The starting design is an 83-residue helical minibinder, and its target is a toxin from Pseudomonadota bacteria. Modelling finds no reliable way to seat it on the toxin, so there are no trustworthy contacts to begin with. All structures and binding changes here are computed, and none is confirmed by measurement.

Target sequence: MKAFVFSPAAEEDLDSIWDYAVENWGQRQAERYIRMIQDTVIGLTDGTQPSQSAQHVRSGYRKVLVGTHVIFFKEDEHLIDLIRILHQRMDPSYHLNEH

Starting binder: QLNIPQSARNPIFAVQLLYYRTRYKGKPKSKKKILKALRKAFEKAYKEGFFKSLKEVEEEAEKLFETMEEYAKEKYGLPPLSQ

This is the structural model for those sequences.
């Protein structure tokens, strides 16, 4: 299992997702949604989660869809670097420059 | 690389997230508090037979903690946590 680093922006993204999910779906469903995101990140660290290249957005970036969000990350031999977790309808070109 | 049962993966992930939240948003938790939480998370894998001893649990928790510190410094310039 690789280590991971959680960027400041990705941590803020997760907090925003939590707040929105609690407000609109209630705490139980928000917990299920956040767990789905966590399980996806764990799968990135152990190689069980498929991902796609996002190089057309930013060189060296990869992406994975989870629910209605896309996780943007970088990966090397030892590390998963979690950059952003953006809603699938957001334009990643604008948001990936903020990390 | 750790290959551990699923029941331990989510607690270990939660402690890793706590580490980064502590570094970014508020007063840092001490190194001692983070290590204690990691050991408890790895103890679930011990109870399921993944580790042979509690010494291995402590060693893996310390190894993961040092890995997080190393990458937090390399990627985001964060100094080591204090005791």
């Amino acid at each position: 299992m690789k280590a991971f680093v959680f960027s400041p922006a990705a941590e803020e993204d997760l907090d925003s997702i939590w707040d929105y999910a609690v407000e609109n779906w209630g705490q139980r469903q928000a917990e299920r949604y956040i767990r789905m995101i966590q399980d996806t990140v764990i799968g990135l660290t152990d190689g069980t989660q498929p991902s796609q290249s996002a190089q057309h957005v930013r060189s060296g970036y990869r992406k994975v869809l989870v629910g209605t969000h896309v996780i943007f990350f970088k990966e090397d031999e030892h590390l998963i670097d979690l950059i952003r977790i953006l809603h699938q309808r957001m334009d990643p070109s604008y948001h990936l420059n903020e990390h | 690389q750790l290959n551990i049962p699923q029941s331990a993966r989510n607690p270990i992930f939660a402690v890793q997230l706590l580490y980064y939240r502590t570094r970014y948003k508020g007063k840092p938790k001490s190194k001692k508090k983070i290590l204690k939480a990691l050991r408890k998370a790895f103890e679930k894998a011990y109870k399921e037979g993944f580790f042979k001893s509690l010494k291995e649990v402590e060693e893996e928790a310390e190894k993961l903690f040092e890995t997080m510190e190393e990458y937090a410094k390399e990627k985001y310039g964060l100094p080591p946590l204090s005791q």

## Q1→V and Y24→M

The binder's Q1 sits in its opening loop and Y24 in its first helix, neither with a known partner. Is binding lost when both become nonpolar, through Q1→V and Y24→M? Yes, predicted binding declines. The mutant's placement is also uncertain, so contacts cannot explain why.

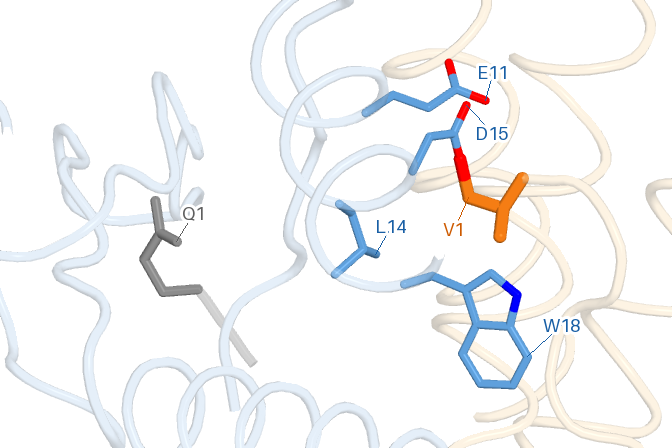
Q1→V near target E11, L14, D15 and W18, with the old binder laid onto the new pose, the old side chain gray, the new one orange and target residues blue. Only one of the repeated predictions is pictured each time, with dashes for its possible hydrogen bonds; some don't hold up in repeat predictions, and the text doesn't count them.

## Q1→E, R9→W and Y24→W

Do an acidic tip, Q1→E, and two bulky rings in helix 1, R9→W and Y24→W, damage the starting design's binding? They don't; predicted binding is about the same. The binder still has no settled position, and the substitutions are dropped.

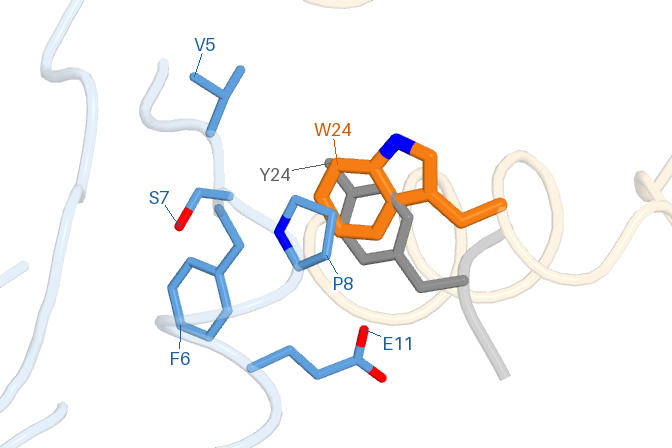
Y24→W beside target V5, F6, S7, P8 and E11.

## Q16→F and Y24→K

In helix 1, Q16→F adds an aromatic ring while Y24→K trades one for a positive charge. Could this cost the binder some grip? Yes, the modelled grip loosens. With no dependable structure the cause is unclear, and the starting design stays.

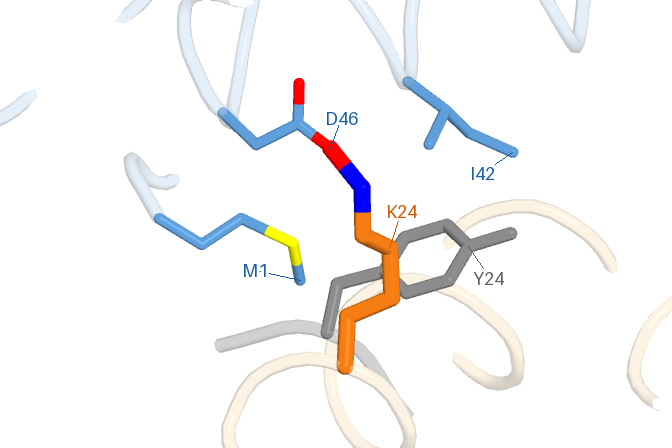
Y24→K near target M1, I42 and D46, with the old binder laid onto the new pose.

## Q1→M

Q1→M replaces the polar amide at the binder's tip with a flexible, oily side chain. Is this mutant a stronger binder? Yes, it is predicted to be stronger, and it becomes the best design so far.

The binder now has a defined position, with its M1 against the target's own M1. That nonpolar contact may help at this stage, though it hardly explains the whole interface settling.

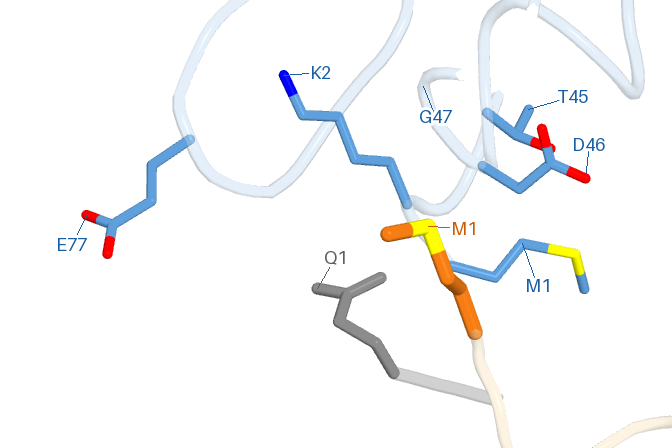
Q1→M among target M1, K2, T45, D46, G47 and E77.

## M1→R, Y24→L and K25→N

While binder M1 meets target M1, binder Y24 hydrogen-bonds to the backbone of target F6 and lies against F6, S7, P8 and E11. Its neighbour K25 forms salt bridges with target E11, E12 and D15. Is binding lost with M1→R, Y24→L and K25→N?

Yes, predicted binding declines steeply, and the placement becomes unreliable. Leucine lacks tyrosine's hydroxyl and asparagine lacks lysine's charge, but any of the three substitutions could contribute.

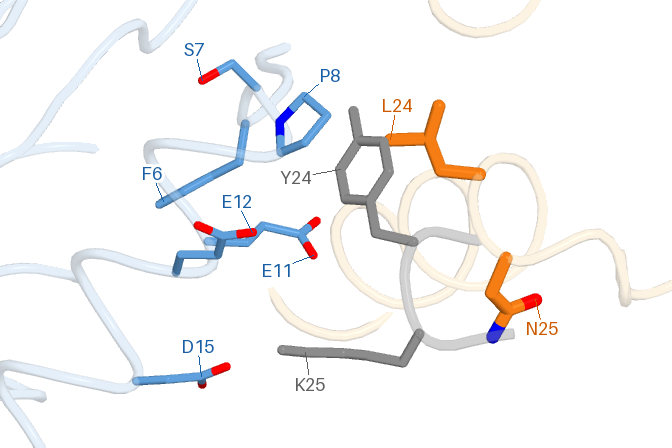
Y24→L and K25→N beside target F6, S7, P8, E11, E12 and D15.

## R9→H and K25→Y

In helix 1, R9 rests on target I42 and pairs with D46, while K25 faces the target's acidic E11, E12 and D15. Do R9→H and K25→Y damage binding? They do; predicted binding suffers, and no clear docking remains. Both replacements are largely uncharged, so they probably give up attraction to the target's acids.

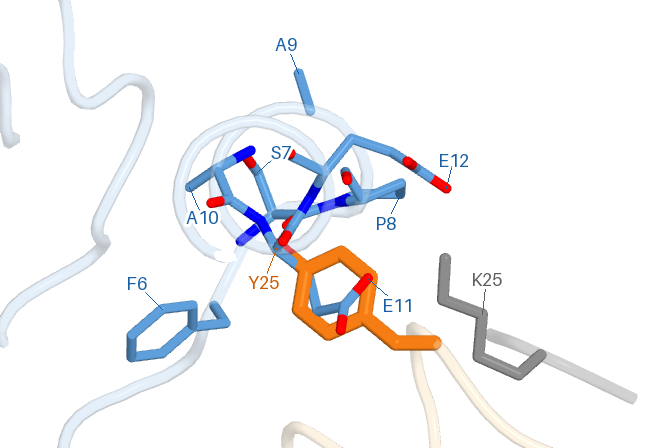
K25→Y overlaid on the earlier pose, beside target F6 through E12.

## L17→K and Y71→R

L17 in helix 1 nestles against target F6 and L14, and Y71 in helix 3 covers target A3 and L79. Could L17→K and Y71→R cost the binder some grip? Yes, the computed grip loosens greatly, leaving no credible binding position. Each puts a charge against nonpolar groups, which probably cannot repay the cost of stripping away its water.

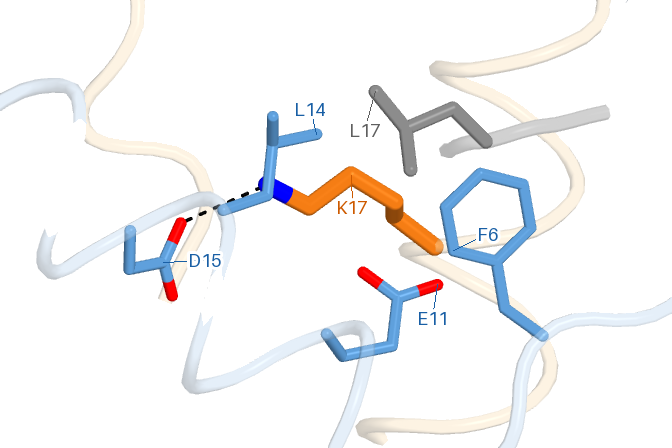
L17→K near target F6, E11, L14 and D15.

## F13→Y, L17→Y and Y20→V

Along helix 1, F13 contacts target F4, Q38, V41 and I42, and L17 meets target F6 and L14. Binder Y20 lies over target F4, V5 and F6, hydrogen-bonding to the F4 backbone. Do F13→Y, L17→Y and Y20→V make a stronger binder?

No, the prediction is a far weaker one with no settled placement. The new tyrosines may crowd the nonpolar patch while valine leaves a gap, but their effects cannot be separated.

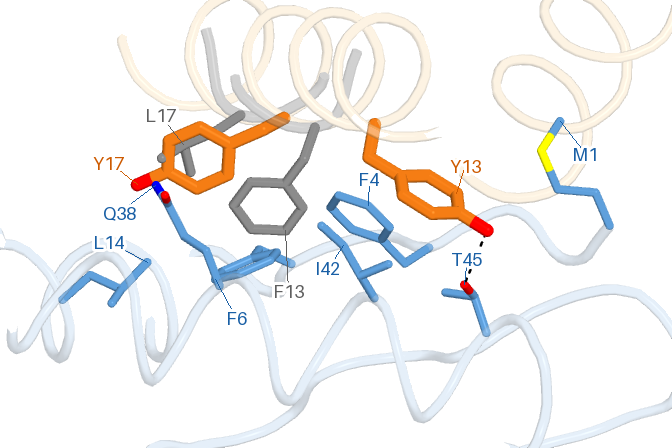
F13→Y and L17→Y with target F4, F6, L14, Q38 and I42.

## L17→K, Y24→L and K25→L

Binder L17 touches target F6 and L14, Y24 holds the target's F6 backbone, and K25 pairs with its acidic patch. Is binding lost with L17→K, Y24→L and K25→L? Yes, modelled binding falls sharply and the docking becomes uncertain. The chemistry looks reversed, with charge facing a greasy surface and grease facing a polar one.

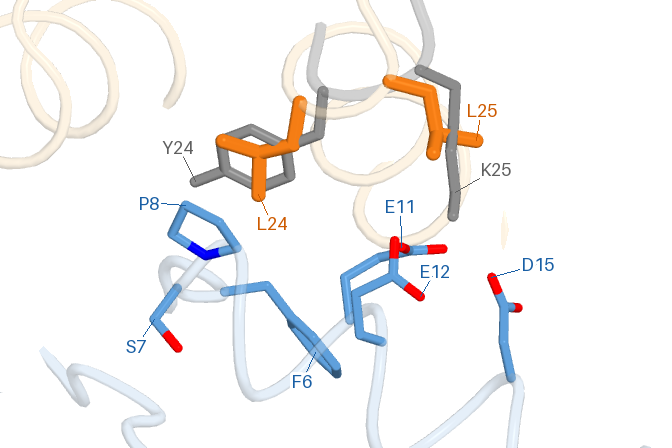
Y24→L and K25→L overlaid on the earlier pose, near target F6, S7, P8, E11, E12 and D15.

## N10→Q and Q16→L

In helix 1, N10 only grazes target R35, Q38, D39 and I42, while Q16 leans on target F4. Do N10→Q and Q16→L damage binding? They don't; predicted binding improves, and both join the best design so far.

Q10 hydrogen-bonds to target D39 and rests on I42, and L16 keeps the contact with target F4. Binder L2 also settles against target M1 and A3, making a backbone-to-backbone hydrogen bond with that methionine. Leucine plausibly suits the F4 ring better than an amide does, though glutamine's longer reach at position 10 may also help.

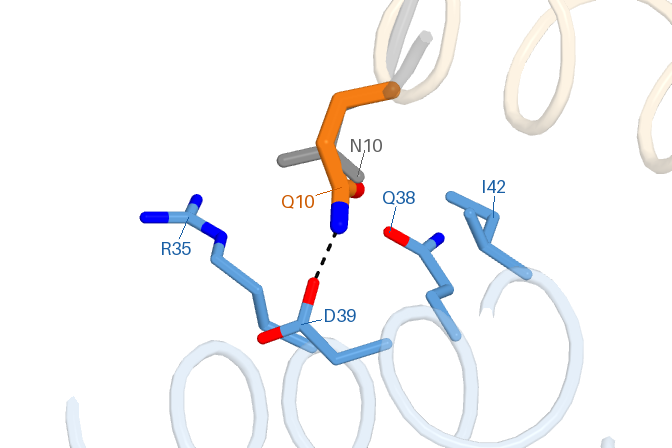
N10→Q facing target R35, Q38, D39 and I42.

## R9→Q, L16→Q and K25→E

Binder R9 now touches target M1 and I42 and pairs with D46; L16 covers target F4, and K25 pairs with target D15. Could R9→Q, L16→Q and K25→E cost some grip? Yes, the predicted grip loosens drastically, with no trustworthy arrangement left. Lost salt bridges, a more polar partner for F4 and an acid facing D15 are all plausible causes.

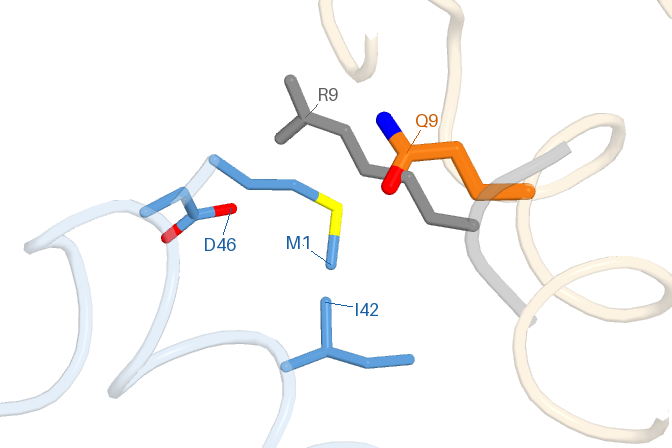
R9→Q overlaid on the earlier pose, near target M1, I42 and D46.

## M1→R, Q10→R and Y76→I

Binder M1 brushes target M1, K2 and H78, and Q10 engages target D39 and I42. In helix 3, Y76 lies along target V5 through P8 and hydrogen-bonds to D81. Is the mutant with M1→R, Q10→R and Y76→I a stronger binder?

No, it is expected to be much weaker. R1 just reaches target H78, and R10 forms a salt bridge with target D39 but presses against the like-charged R35. I76 keeps only target V5, which binder K75 no longer touches. Repulsion and the missing tyrosine contacts may outweigh the new salt bridge.

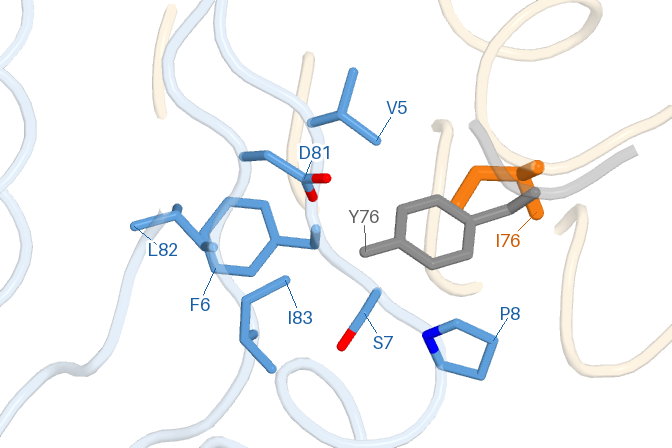
Y76→I beside target V5 through P8 and D81 through I83.

## M1→G, Y24→I and A72→F

Binder M1 skims the target, A72 in helix 3 just reaches target V5, and Y24 bonds to the target's F6 backbone beside S7, P8 and E11. Is binding lost with M1→G, Y24→I and A72→F? Yes, computed binding drops heavily, and the binder has no definite seat. Isoleucine cannot supply tyrosine's side-chain hydrogen bond, and phenylalanine may be too large for alanine's space.

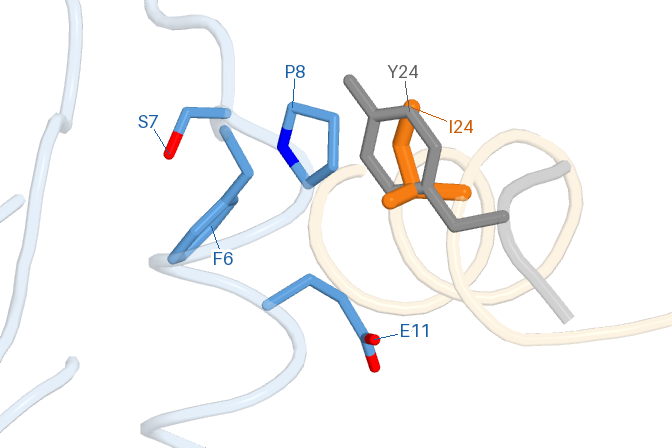
Y24→I overlaid on the earlier pose, beside target F6, S7, P8 and E11.

## F13→W

Binder F13 sits among target F4, F6, Q38, V41 and I42, where a strand meets a helix. Does enlarging its ring with F13→W damage binding? It does; predicted binding suffers badly, and the placement becomes doubtful. This substitution acts alone, which suggests that the site fits a phenyl ring closely and cannot accommodate the larger indole.

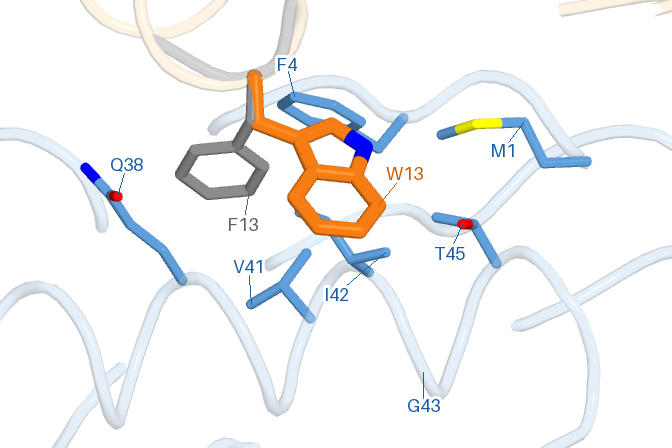
F13→W overlaid on the earlier pose, among target F4, Q38, V41 and I42.

## L16→V

Binder L16 rests against target F4. Could L16→V, which stays nonpolar, cost the binder some grip? Yes, the modelled grip loosens a great deal.

V16 touches target F4 and F6, but the binder shifts. Its Y71 gains contact with target V5 and a hydrogen bond to D81. Meanwhile its L2 loses target A3 and the backbone bond to M1, and its Q10 leaves target I42. The shorter, beta-branched valine may draw the helix out of position, so new contacts need not mean a better fit.

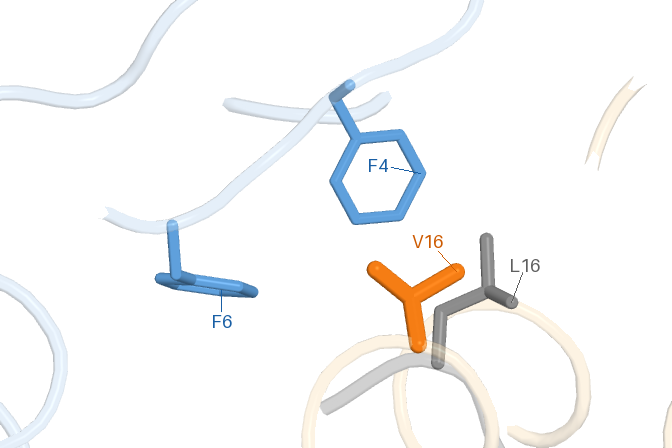
L16→V against target F4 and F6.

## Q10→I, F13→M and Y24→K

Binder Q10 bonds to target D39, F13 fills the site around target F4 and I42, and Y24 holds the target's F6 backbone. Do Q10→I, F13→M and Y24→K make a stronger binder? No, it is predicted to be far weaker, with no convincing docking. Removing both rings along with a polar partner for D39 probably costs too much of the fit.

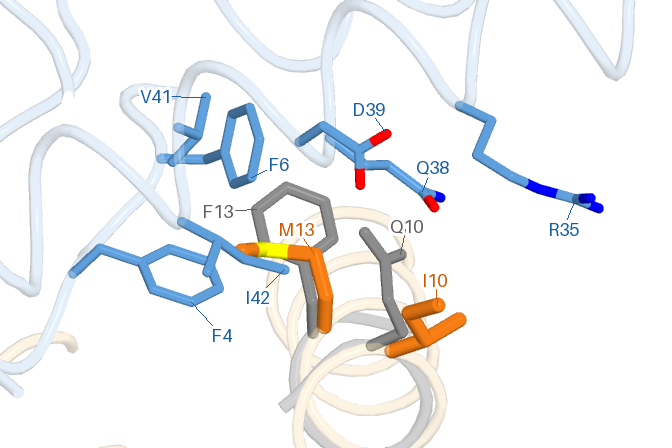
F13→M and Q10→I overlaid on the earlier pose, near target F4, F6, Q38, D39 and I42.

## L2→F

In the binder's opening loop, L2 lies against target M1 and A3, and its backbone bonds to that methionine's backbone. Is binding lost with L2→F? Yes, predicted binding declines. F2 keeps the backbone bond and target A3 but no longer nestles against M1, and binder Y24 loses its packing with target F6. The rigid ring may fit this edge less comfortably than leucine.

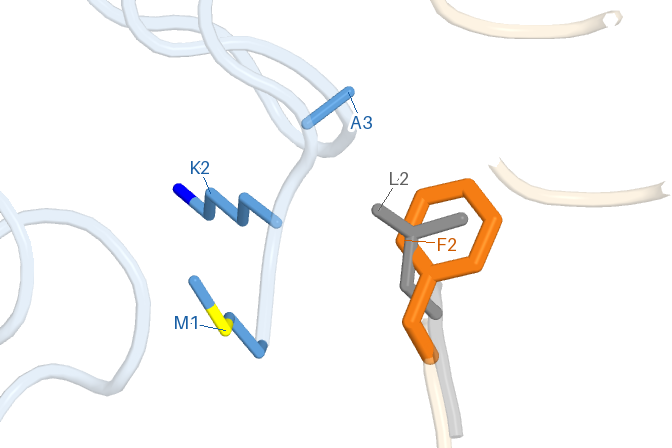
L2→F beside target M1, K2 and A3.

## M1→Q, Q10→N and Y20→F

Binder M1 grazes target M1, K2 and H78, and Q10 engages target D39 and I42. Binder Y20 covers target V5 and F6 and hydrogen-bonds to the F4 backbone. Do M1→Q, Q10→N and Y20→F damage binding? They don't; predicted binding improves, making this the best design so far.

Q1 makes only glancing contact, and N10 hydrogen-bonds with target Q38, including through backbone. F20 keeps target V5 and F6 without the bond to F4. The ring may matter more here than its hydroxyl, which is costly to bury, but no single substitution can take the credit.

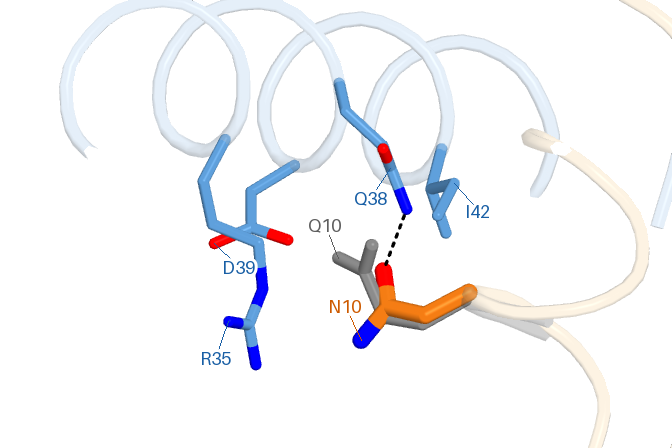
Q10→N facing target R35, Q38, D39 and I42.

## L2→M and Y76→H

Binder L2 holds target M1 and A3, while Y76 spans target V5 through P8 and bonds to D81. Could L2→M and Y76→H cost some grip? Yes, the predicted grip loosens severely, and the binder's position is no longer clear. Histidine may be too short to reach D81 as tyrosine does, though the more flexible methionine could share the blame.

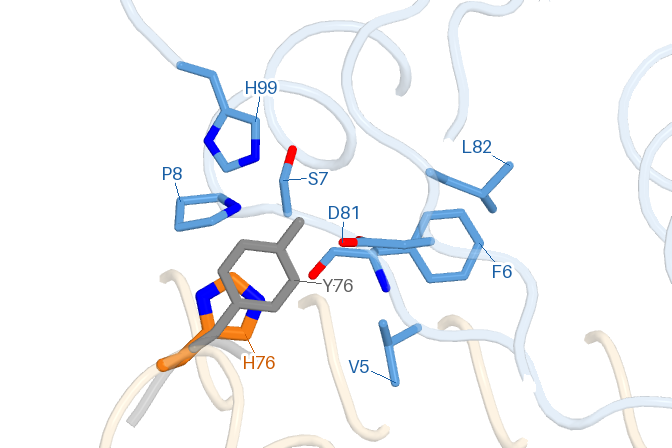
Y76→H overlaid on the earlier pose, near target V5 through P8, D81, L82 and H99.

## What this target wants

The best design overall is the mutant made by M1→Q, Q10→N and Y20→F: QLNIPQSARNPIFAVLLLYFRTRYKGKPKSKKKILKALRKAFEKAYKEGFFKSLKEVEEEAEKLFETMEEYAKEKYGLPPLSQ

It is predicted to bind far better than the starting design, with a well-defined interface. Because positions 1 and 10 return to their original residues, its only net substitutions are Q16→L and Y20→F.

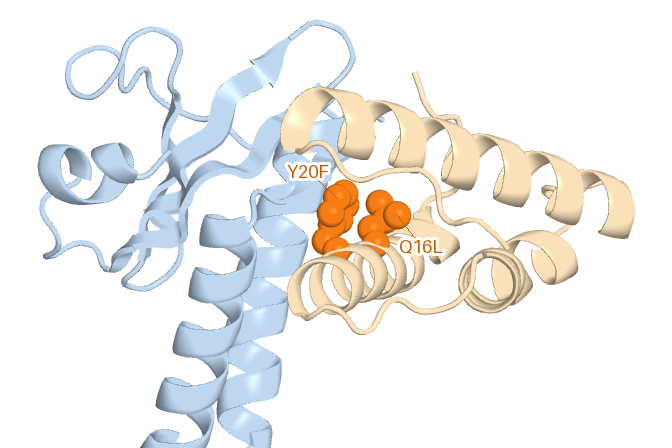
The final complex, with the target pale blue, the binder pale orange and side chains that differ from the start as orange spheres.

The predictions favor a closely fitted nonpolar stripe on helix 1. Binder F13, L16, L17 and F20 cover the target's F4–F6 strand and nearby L14, V41 and I42. Shape appears to matter as much as greasiness, since tryptophan at 13 or valine at 16 alone sharply weakens predicted binding. At the edge, leucine is favored over phenylalanine at binder position 2, against target M1 and A3.

Around that core, the favored design keeps tyrosines that both pack and hydrogen-bond: Y24 to the target's F6 backbone and Y76 to its D81. Binder Y71 and K75 cover target A3, V5 and L79, and N10 supplies a polar partner for target Q38. Positive side chains meet the target's acids, R9 with D46, R21 with E11 and D15, and K25 with D15. The case for these surrounding residues is less direct, because it rests on modelled contacts and combined substitutions.

The predictions argue against resizing the core side chains and, more tentatively, against putting charge on the nonpolar patch, removing the tyrosines at 24 and 76, or neutralizing the positive rim.